Client: The target is a BclA C-terminal domain-containing protein from Bacillus, though this sequence may be just one domain of it: MSSWSNNVNGYCGCNNQNGVHVDSCCFSCDGTVPKVGPTGPTGATGAIGGTGPTGATGVTGDTGPTGATGVTGDTGATGPTGATGPTGATGPTGATGVTGATGPTGATGDTGPTGATGTSITATYAFANNTSGTAISVLLGGTNVPLPNNQNIGPGITVSGGNTVFTAANAGNYYISYSINITAALLVSSRITINGAPLAGTINSPALATTSFSATIITTLAAGSAISLQLFGLLAVATLSTTTPGAVLTIIRLS

The site is a patch of strands and loops rich in leucine. The starting design is a 65-residue helical minibinder: LDPEIMEMIIELIEELIKKAGDDQEKVLEKVREEHKKEGLKNEEELEIVEALVRYVFRKKKEKNQ

Consultant: Every binding verdict here is computed from predicted structures, with nothing measured. Residues numbered up to 65 are the binder's, and those above 100 are the target's. Each step is made on the working design, the best so far, and compared with it.

Client: Is predicted binding worse or better with L12M/I13L?

Consultant: Better. In the binder's first helix, Leu12 lies against the target's Ser137 and Leu235, whereas Met12 meets Ser137 and Leu139. Leu13 keeps the contact Ile13 has with Leu235. Both positions stay hydrophobic, so the gain plausibly comes from a closer match of shapes, though neither replacement can be credited alone. Both enter the working design.

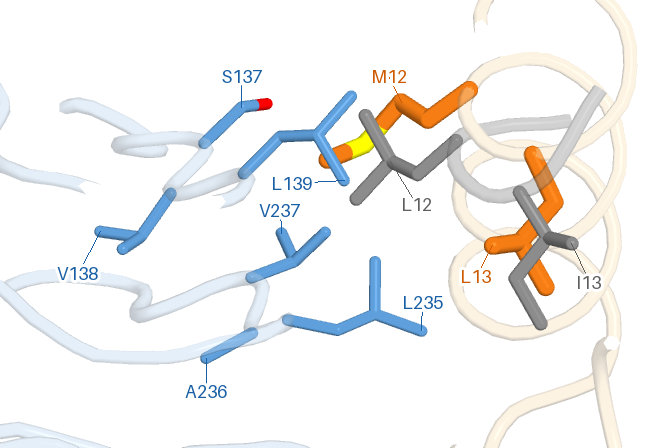
L12M/I13L near the target's Ser137, Leu139 and Leu235, with old side chains gray, new ones orange and target residues blue. In every panel, a dashed line is a polar contact in that particular model; the description keeps to bonds found in a majority of the models.

Client: How would you characterise the outcome of I5H/E38L?

Consultant: Greatly impaired binding, as predicted. In the working design, Ile5 touches the target's Val237, while Glu38, in the second helix, forms a salt bridge with Arg191 and rests on Phe232. The variant cannot be placed reliably, so its contacts are unknown. A polar ring at a greasy spot could be responsible, as could losing the polar group at 38.

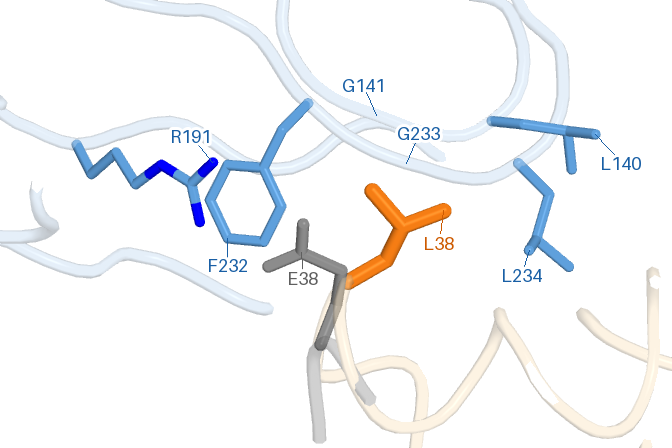
E38L laid onto the earlier design's pose, beside the target's Arg191, Phe232 and Gly233.

Client: Is the interaction likely to be reinforced by I5M/E38Q?

Consultant: Yes, likely reinforced. Met5 trades Val237 for the target's Thr183, Ala185 and Thr239. Gln38 gives up the salt bridge but hydrogen-bonds to the backbone of Gly141 and Gly233, and the binder's Ile9 gains Leu186 and Val237. Methionine offers flexible hydrophobic reach, and an amide suits exposed backbone, so either may contribute. Both are carried forward.

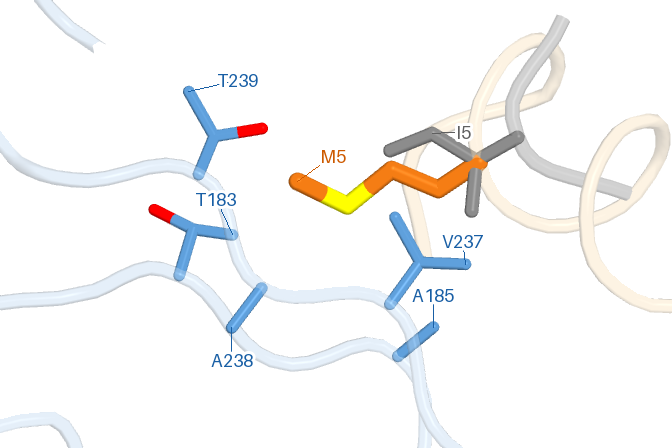
I5M with the target's Thr183, Ala185, Val237 and Thr239.

Client: Rate E34D/L40R: helps, hurts, or neutral?

Consultant: It is predicted to hurt badly. Asp34, in the second helix, keeps the glutamate's contacts with Leu140 and Leu234 and adds a hydrogen bond to the Gly141 backbone. In the following loop, Leu40 covers Phe232, Gly233 and Leu234, while Arg40 only hydrogen-bonds to Ser189. The new bonds apparently cannot repay the lost hydrophobic cover, although shortening residue 34 may cost something too.

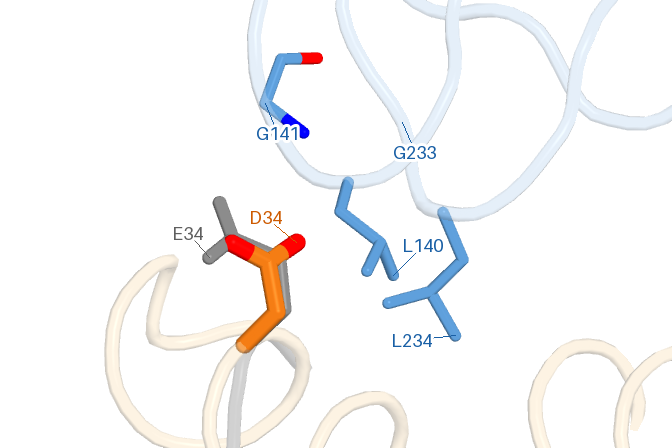
E34D beside the target's Leu140, Gly141 and Leu234.

Client: Does K30I/E45P make binding worse or better?

Consultant: Neither; predicted binding is about the same. Residue 30, in the second helix, only grazes Leu140 either way. In the third helix, Glu45 contacts Leu187 and Leu234 and hydrogen-bonds to the latter's backbone. Pro45 keeps just Leu187, which the binder's Ile48 now also reaches. That hydrogen bond therefore seems dispensable here. The working design stays as it is.

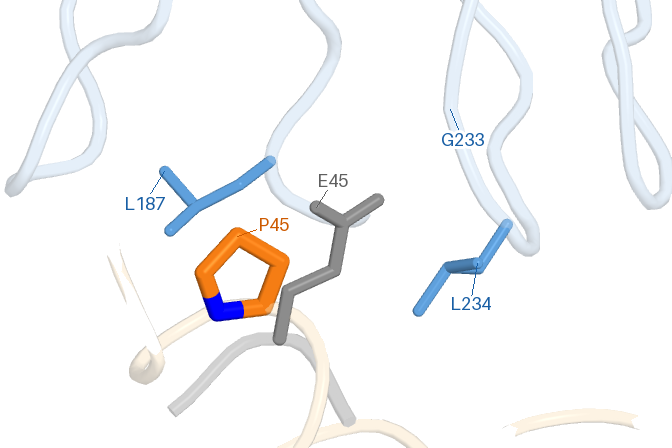
E45P with the target's Leu187, Gly233 and Leu234.

Client: Characterise the binding outcome of E34M/E45F.

Consultant: Binding is expected to be impaired. Met34 keeps Leu140 and Leu234, and Phe45 adds Leu186 while losing the backbone hydrogen bond. Since the proline variant tolerates losing that bond, other causes seem likelier: the ring's bulk, or removing the charge at 34. The binder's Ile9 also comes away from Ala185 and Val237, suggesting a disturbed fit.

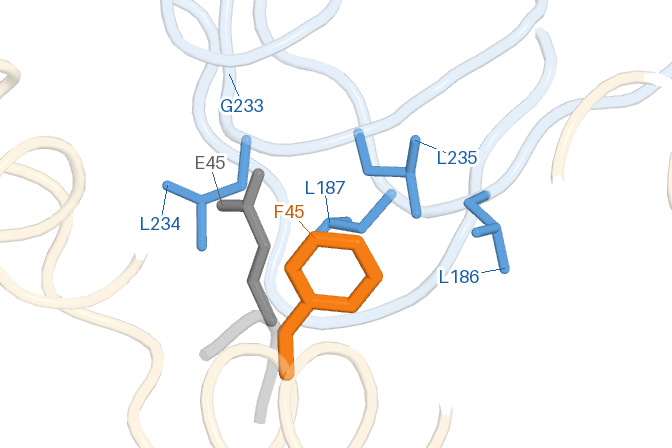
E45F near the target's Leu186, Leu187 and Leu234.

Client: Is L16I/E44R likely to strengthen the interaction?

Consultant: No, it likely undermines it severely. Ile16, in the first helix, still meets Leu139 and Leu140. Glu44, in the third, skims Leu187, while Arg44 has no lasting contact. Meanwhile Met5 loses Thr183, and Ile9 loses Ala185 and Val237. Isoleucine's branching near the backbone may unsettle the first helix, or the charge reversal may matter, but the contacts hardly explain so large a drop.

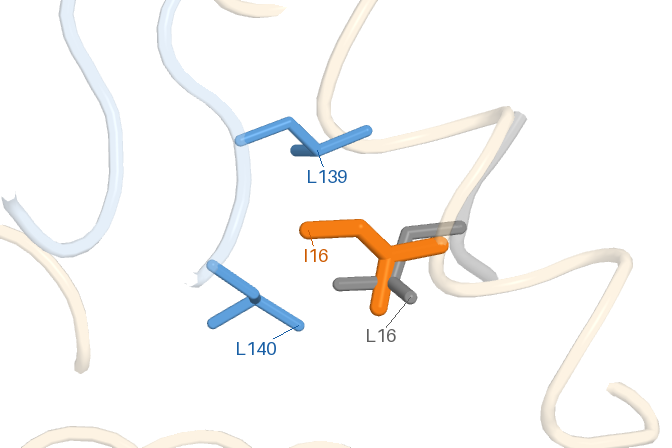
L16I beside the target's Leu139 and Leu140.

Client: Does M8F/M12Y help, hurt, or make no difference?

Consultant: It hurts greatly in the prediction. Along the first helix, Met8 rests on the target's Val237, and Met12 on Ser137, Leu139 and Leu235. With both aromatic replacements, no trustworthy binding arrangement emerges. My inference is that rigid rings cannot fit where one or both methionines bend to follow the surface.

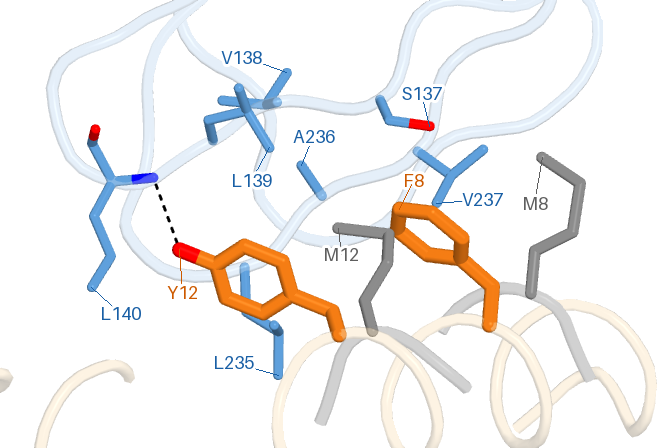
M8F/M12Y with the target's Ser137, Leu139, Leu235 and Val237.

Client: Is binding worse or better with M8D/V49M?

Consultant: Worse, as modelled. Asp8 scarcely reaches Val237, which Met8 lies against. In the third helix, Met49 touches Leu234 and Leu235 just as Val49 does. A short, charged side chain is a poor partner for valine, making position 8 the clearer suspect, though crowding at 49 remains possible.

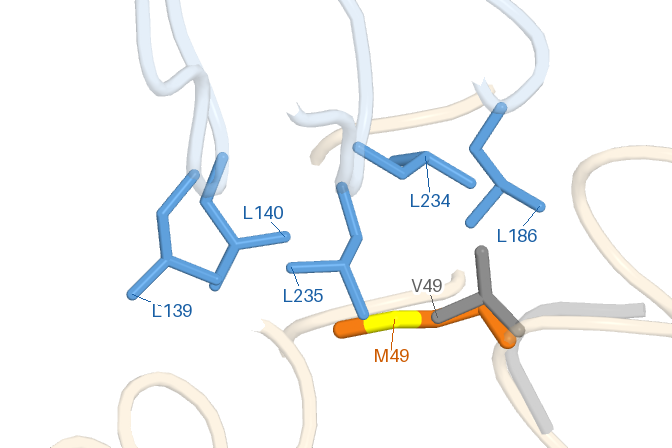
V49M near the target's Leu186, Leu234 and Leu235.

Client: What is the binding outcome of M12I/L46I?

Consultant: Predicted binding is impaired. Ile12 retains the methionine's partners, Ser137, Leu139 and Leu235, and Ile46 in the third helix retains Leu234. Only the contact between Gln38 and Gly141 disappears, which explains little. Both replacements branch close to the backbone, so they may meet the same neighbours less comfortably.

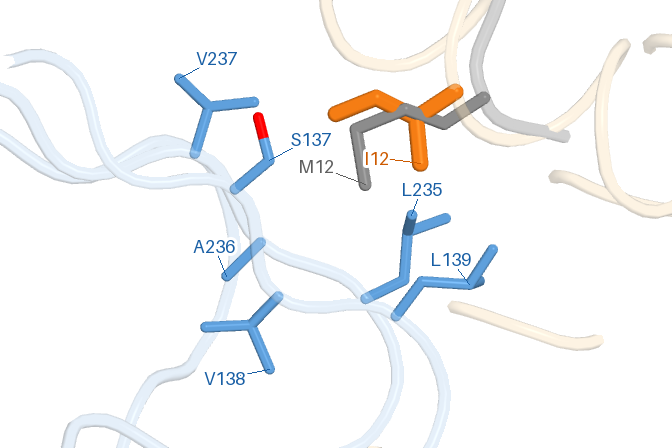
M12I with the target's Ser137, Leu139 and Leu235.

Client: Should L1M/L13A be expected to reinforce the interaction?

Consultant: No, it is likely undermined. At the binder's tip, residue 1 moves from the target's Ala185 to Leu186. Ala13 hardly reaches Leu235, which Leu13 contacts, and Met5 and Ile9 lose Thr183 and Val237 respectively. Trimming residue 13 probably leaves a gap that new contacts, including Leu16 with Leu235 and a Gln38 hydrogen bond to Arg191, fail to offset.

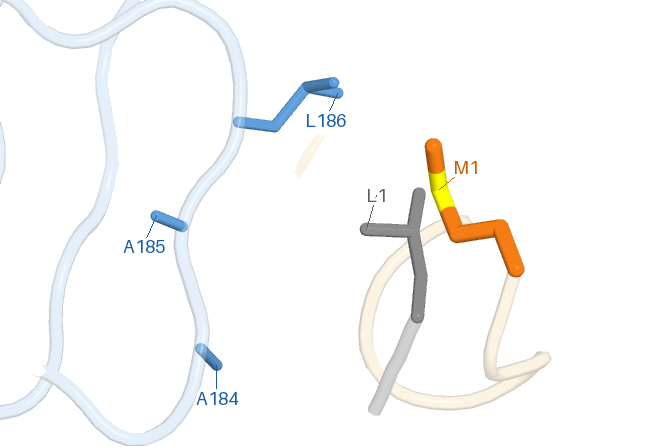
L1M beside the target's Ala184, Ala185 and Leu186.

Client: How do you rate I9A/D22G?

Consultant: Roughly neutral, by prediction. Ile9, in the first helix, touches Ala185, Leu186, Leu235 and Val237, whereas Ala9 keeps only Leu235. Loop residue 22 has no persistent target contact in either form. The contacts do not explain this tolerance, and it warns that a well-connected side chain need not be essential. Neither replacement is kept.

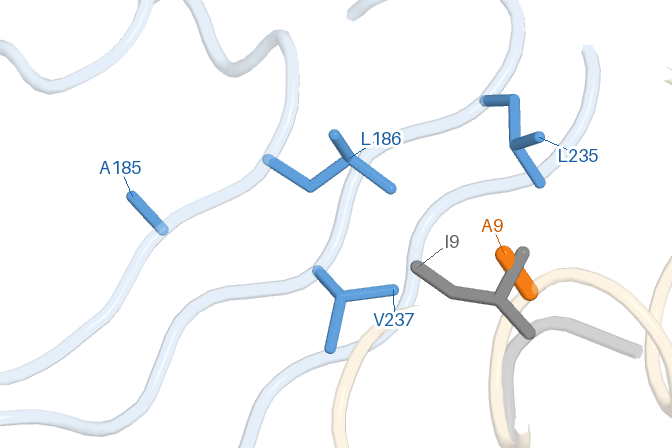
I9A with the target's Ala185, Leu186, Leu235 and Val237.

Client: With L13Y/K30R, is binding worse or better?

Consultant: It is computed to be far worse. Tyr13 keeps Leu235, adds Leu186 and hydrogen-bonds to the backbone of both, while Arg30 settles against Leu140, which lysine only brushes. But the binder shifts, separating Met5 from Thr183, Met8 from Val237 and Ile9 from Leu235. Despite some new contacts elsewhere, accommodating the large ring may spoil the seating of the first helix.

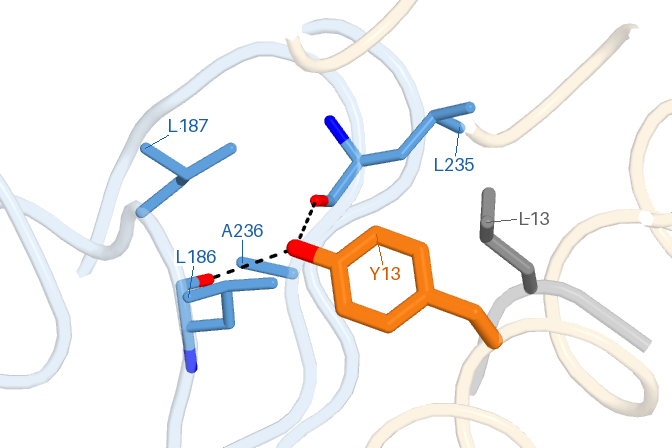
L13Y near the target's Leu186 and Leu235, with the old binder laid onto the new pose.

Client: Characterise the outcome of P3Y/K41E.

Consultant: Improved predicted binding. Neither position 3, early in the first helix, nor loop position 41 holds a steady target contact before or after. Nearby, Gln38 exchanges Gly141 for Phe232, and Leu40 loses Leu234. Those changes offer no clear explanation; an indirect effect on helix shape or charge balance is possible. Both replacements join the working design.

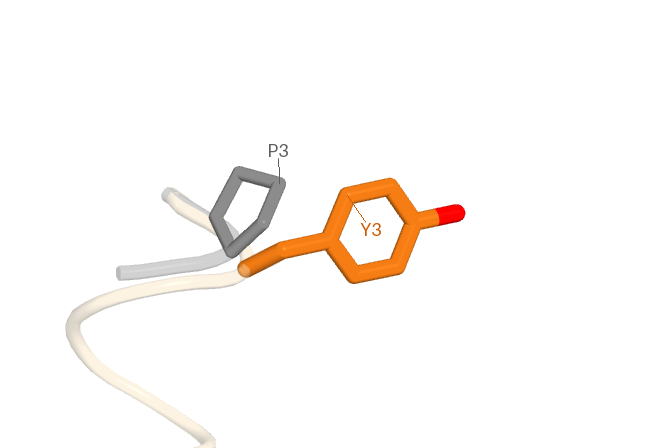
P3Y on the binder, with no target residue close enough to be drawn.

Client: Is the interaction likely to be reinforced by Q38V/L52V?

Consultant: No, likely undermined, and heavily. Gln38 lies against Phe232 and Gly233 and hydrogen-bonds to the Gly233 backbone, while Leu52, in the third helix, just skirts Leu186 and Leu235. The variant has no dependable placement. Valine's side chain cannot make that bond, and the result echoes the Leu38 variant, suggesting that 38 needs a polar end, although each comes with a second replacement.

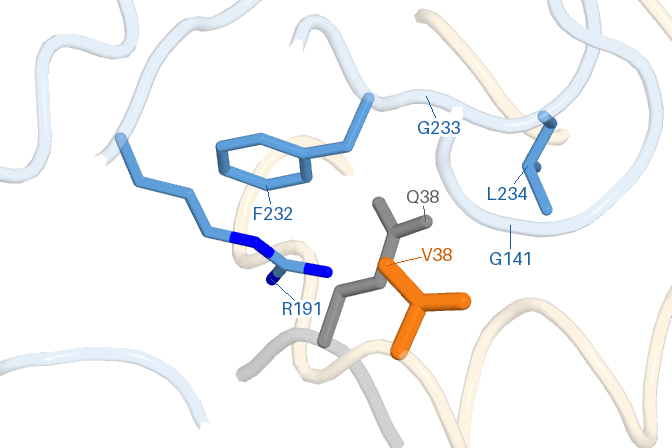
Q38V with the target's Gly141, Arg191, Phe232 and Gly233.

Client: Rate E34D/E45V: helps, hurts, or neutral?

Consultant: It is expected to hurt a great deal. Asp34 again keeps Leu140 and Leu234 and bonds to the Gly141 backbone, while Val45 retains Leu187 but loses Leu234. Gln38 leaves Phe232 and swaps its Gly233 hydrogen bond for one to Arg191. Because Pro45 sheds the same contacts without evident harm, and both Asp34 variants fare badly, I suspect the shorter acid.

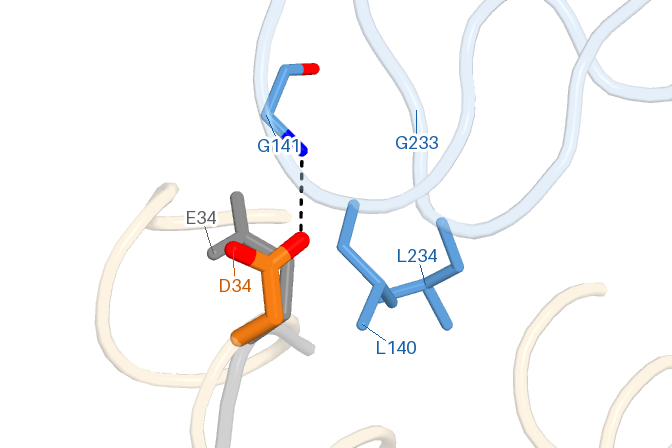
E34D near the target's Leu140, Gly141, Gly233 and Leu234.

Client: Is binding worse or better with E34F/E44L?

Consultant: Far worse, according to the prediction. Phe34 keeps Leu140 and Leu234 and adds Gly141, and Leu44 sits against Leu187, which Glu44 only grazes. However, Gln38 loses Phe232 and Gly233, including its hydrogen bond. The ring, one helical turn away, may displace the glutamine. Neither replacement is adopted.

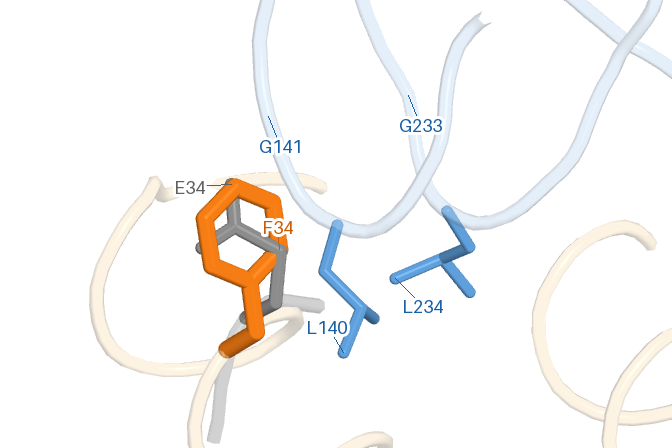
E34F beside the target's Leu140, Gly141, Gly233 and Leu234.

Client: Which design comes out best overall?

Consultant: The one carrying P3Y/I5M/L12M/I13L/E38Q/K41E. Its predicted binding is far better than the starting design's, and its interface is modelled with confidence. Its sequence is: LDYEMMEMIIEMLEELIKKAGDDQEKVLEKVREEHKKQGLENEEELEIVEALVRYVFRKKKEKNQ

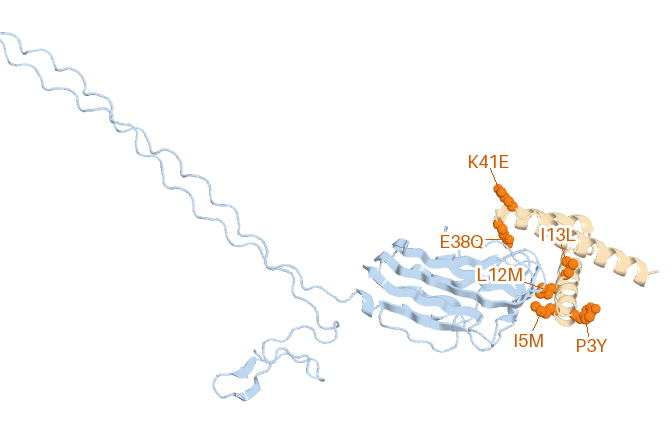
The whole final complex, with the target pale blue, the binder pale orange and side chains that differ from the start as orange spheres.

Client: So what does this target want from a binder?

Consultant: The predictions favor closely fitted hydrophobic side chains with a few well-placed polar ones, though paired replacements make each preference an inference. On the binder's first helix, they favor flexible methionines at 5, 8 and 12 and leucines at 13 and 16, covering the target's Ala185, Val237, Leu235, Leu139 and Leu140. Ile9 lies among them, but alanine appears tolerated there.

Further along, they favor glutamate at 34 against Leu140 and Leu234, glutamine at 38 bonding to the Gly233 backbone, leucine at 40 on Phe232, and valine at 49 against Leu234 and Leu235. Tyr3 and Glu41 are favored as a pair, without steady contact.

They argue against aromatic rings at 8, 12, 13, 34 and 45, isoleucine at 12, 16 and 46, alanine at 13, charge at 8 or 40, a shorter acid at 34, and nonpolar residues at 34 or 38. An added contact or hydrogen bond counts for little if the surrounding interface loses its fit.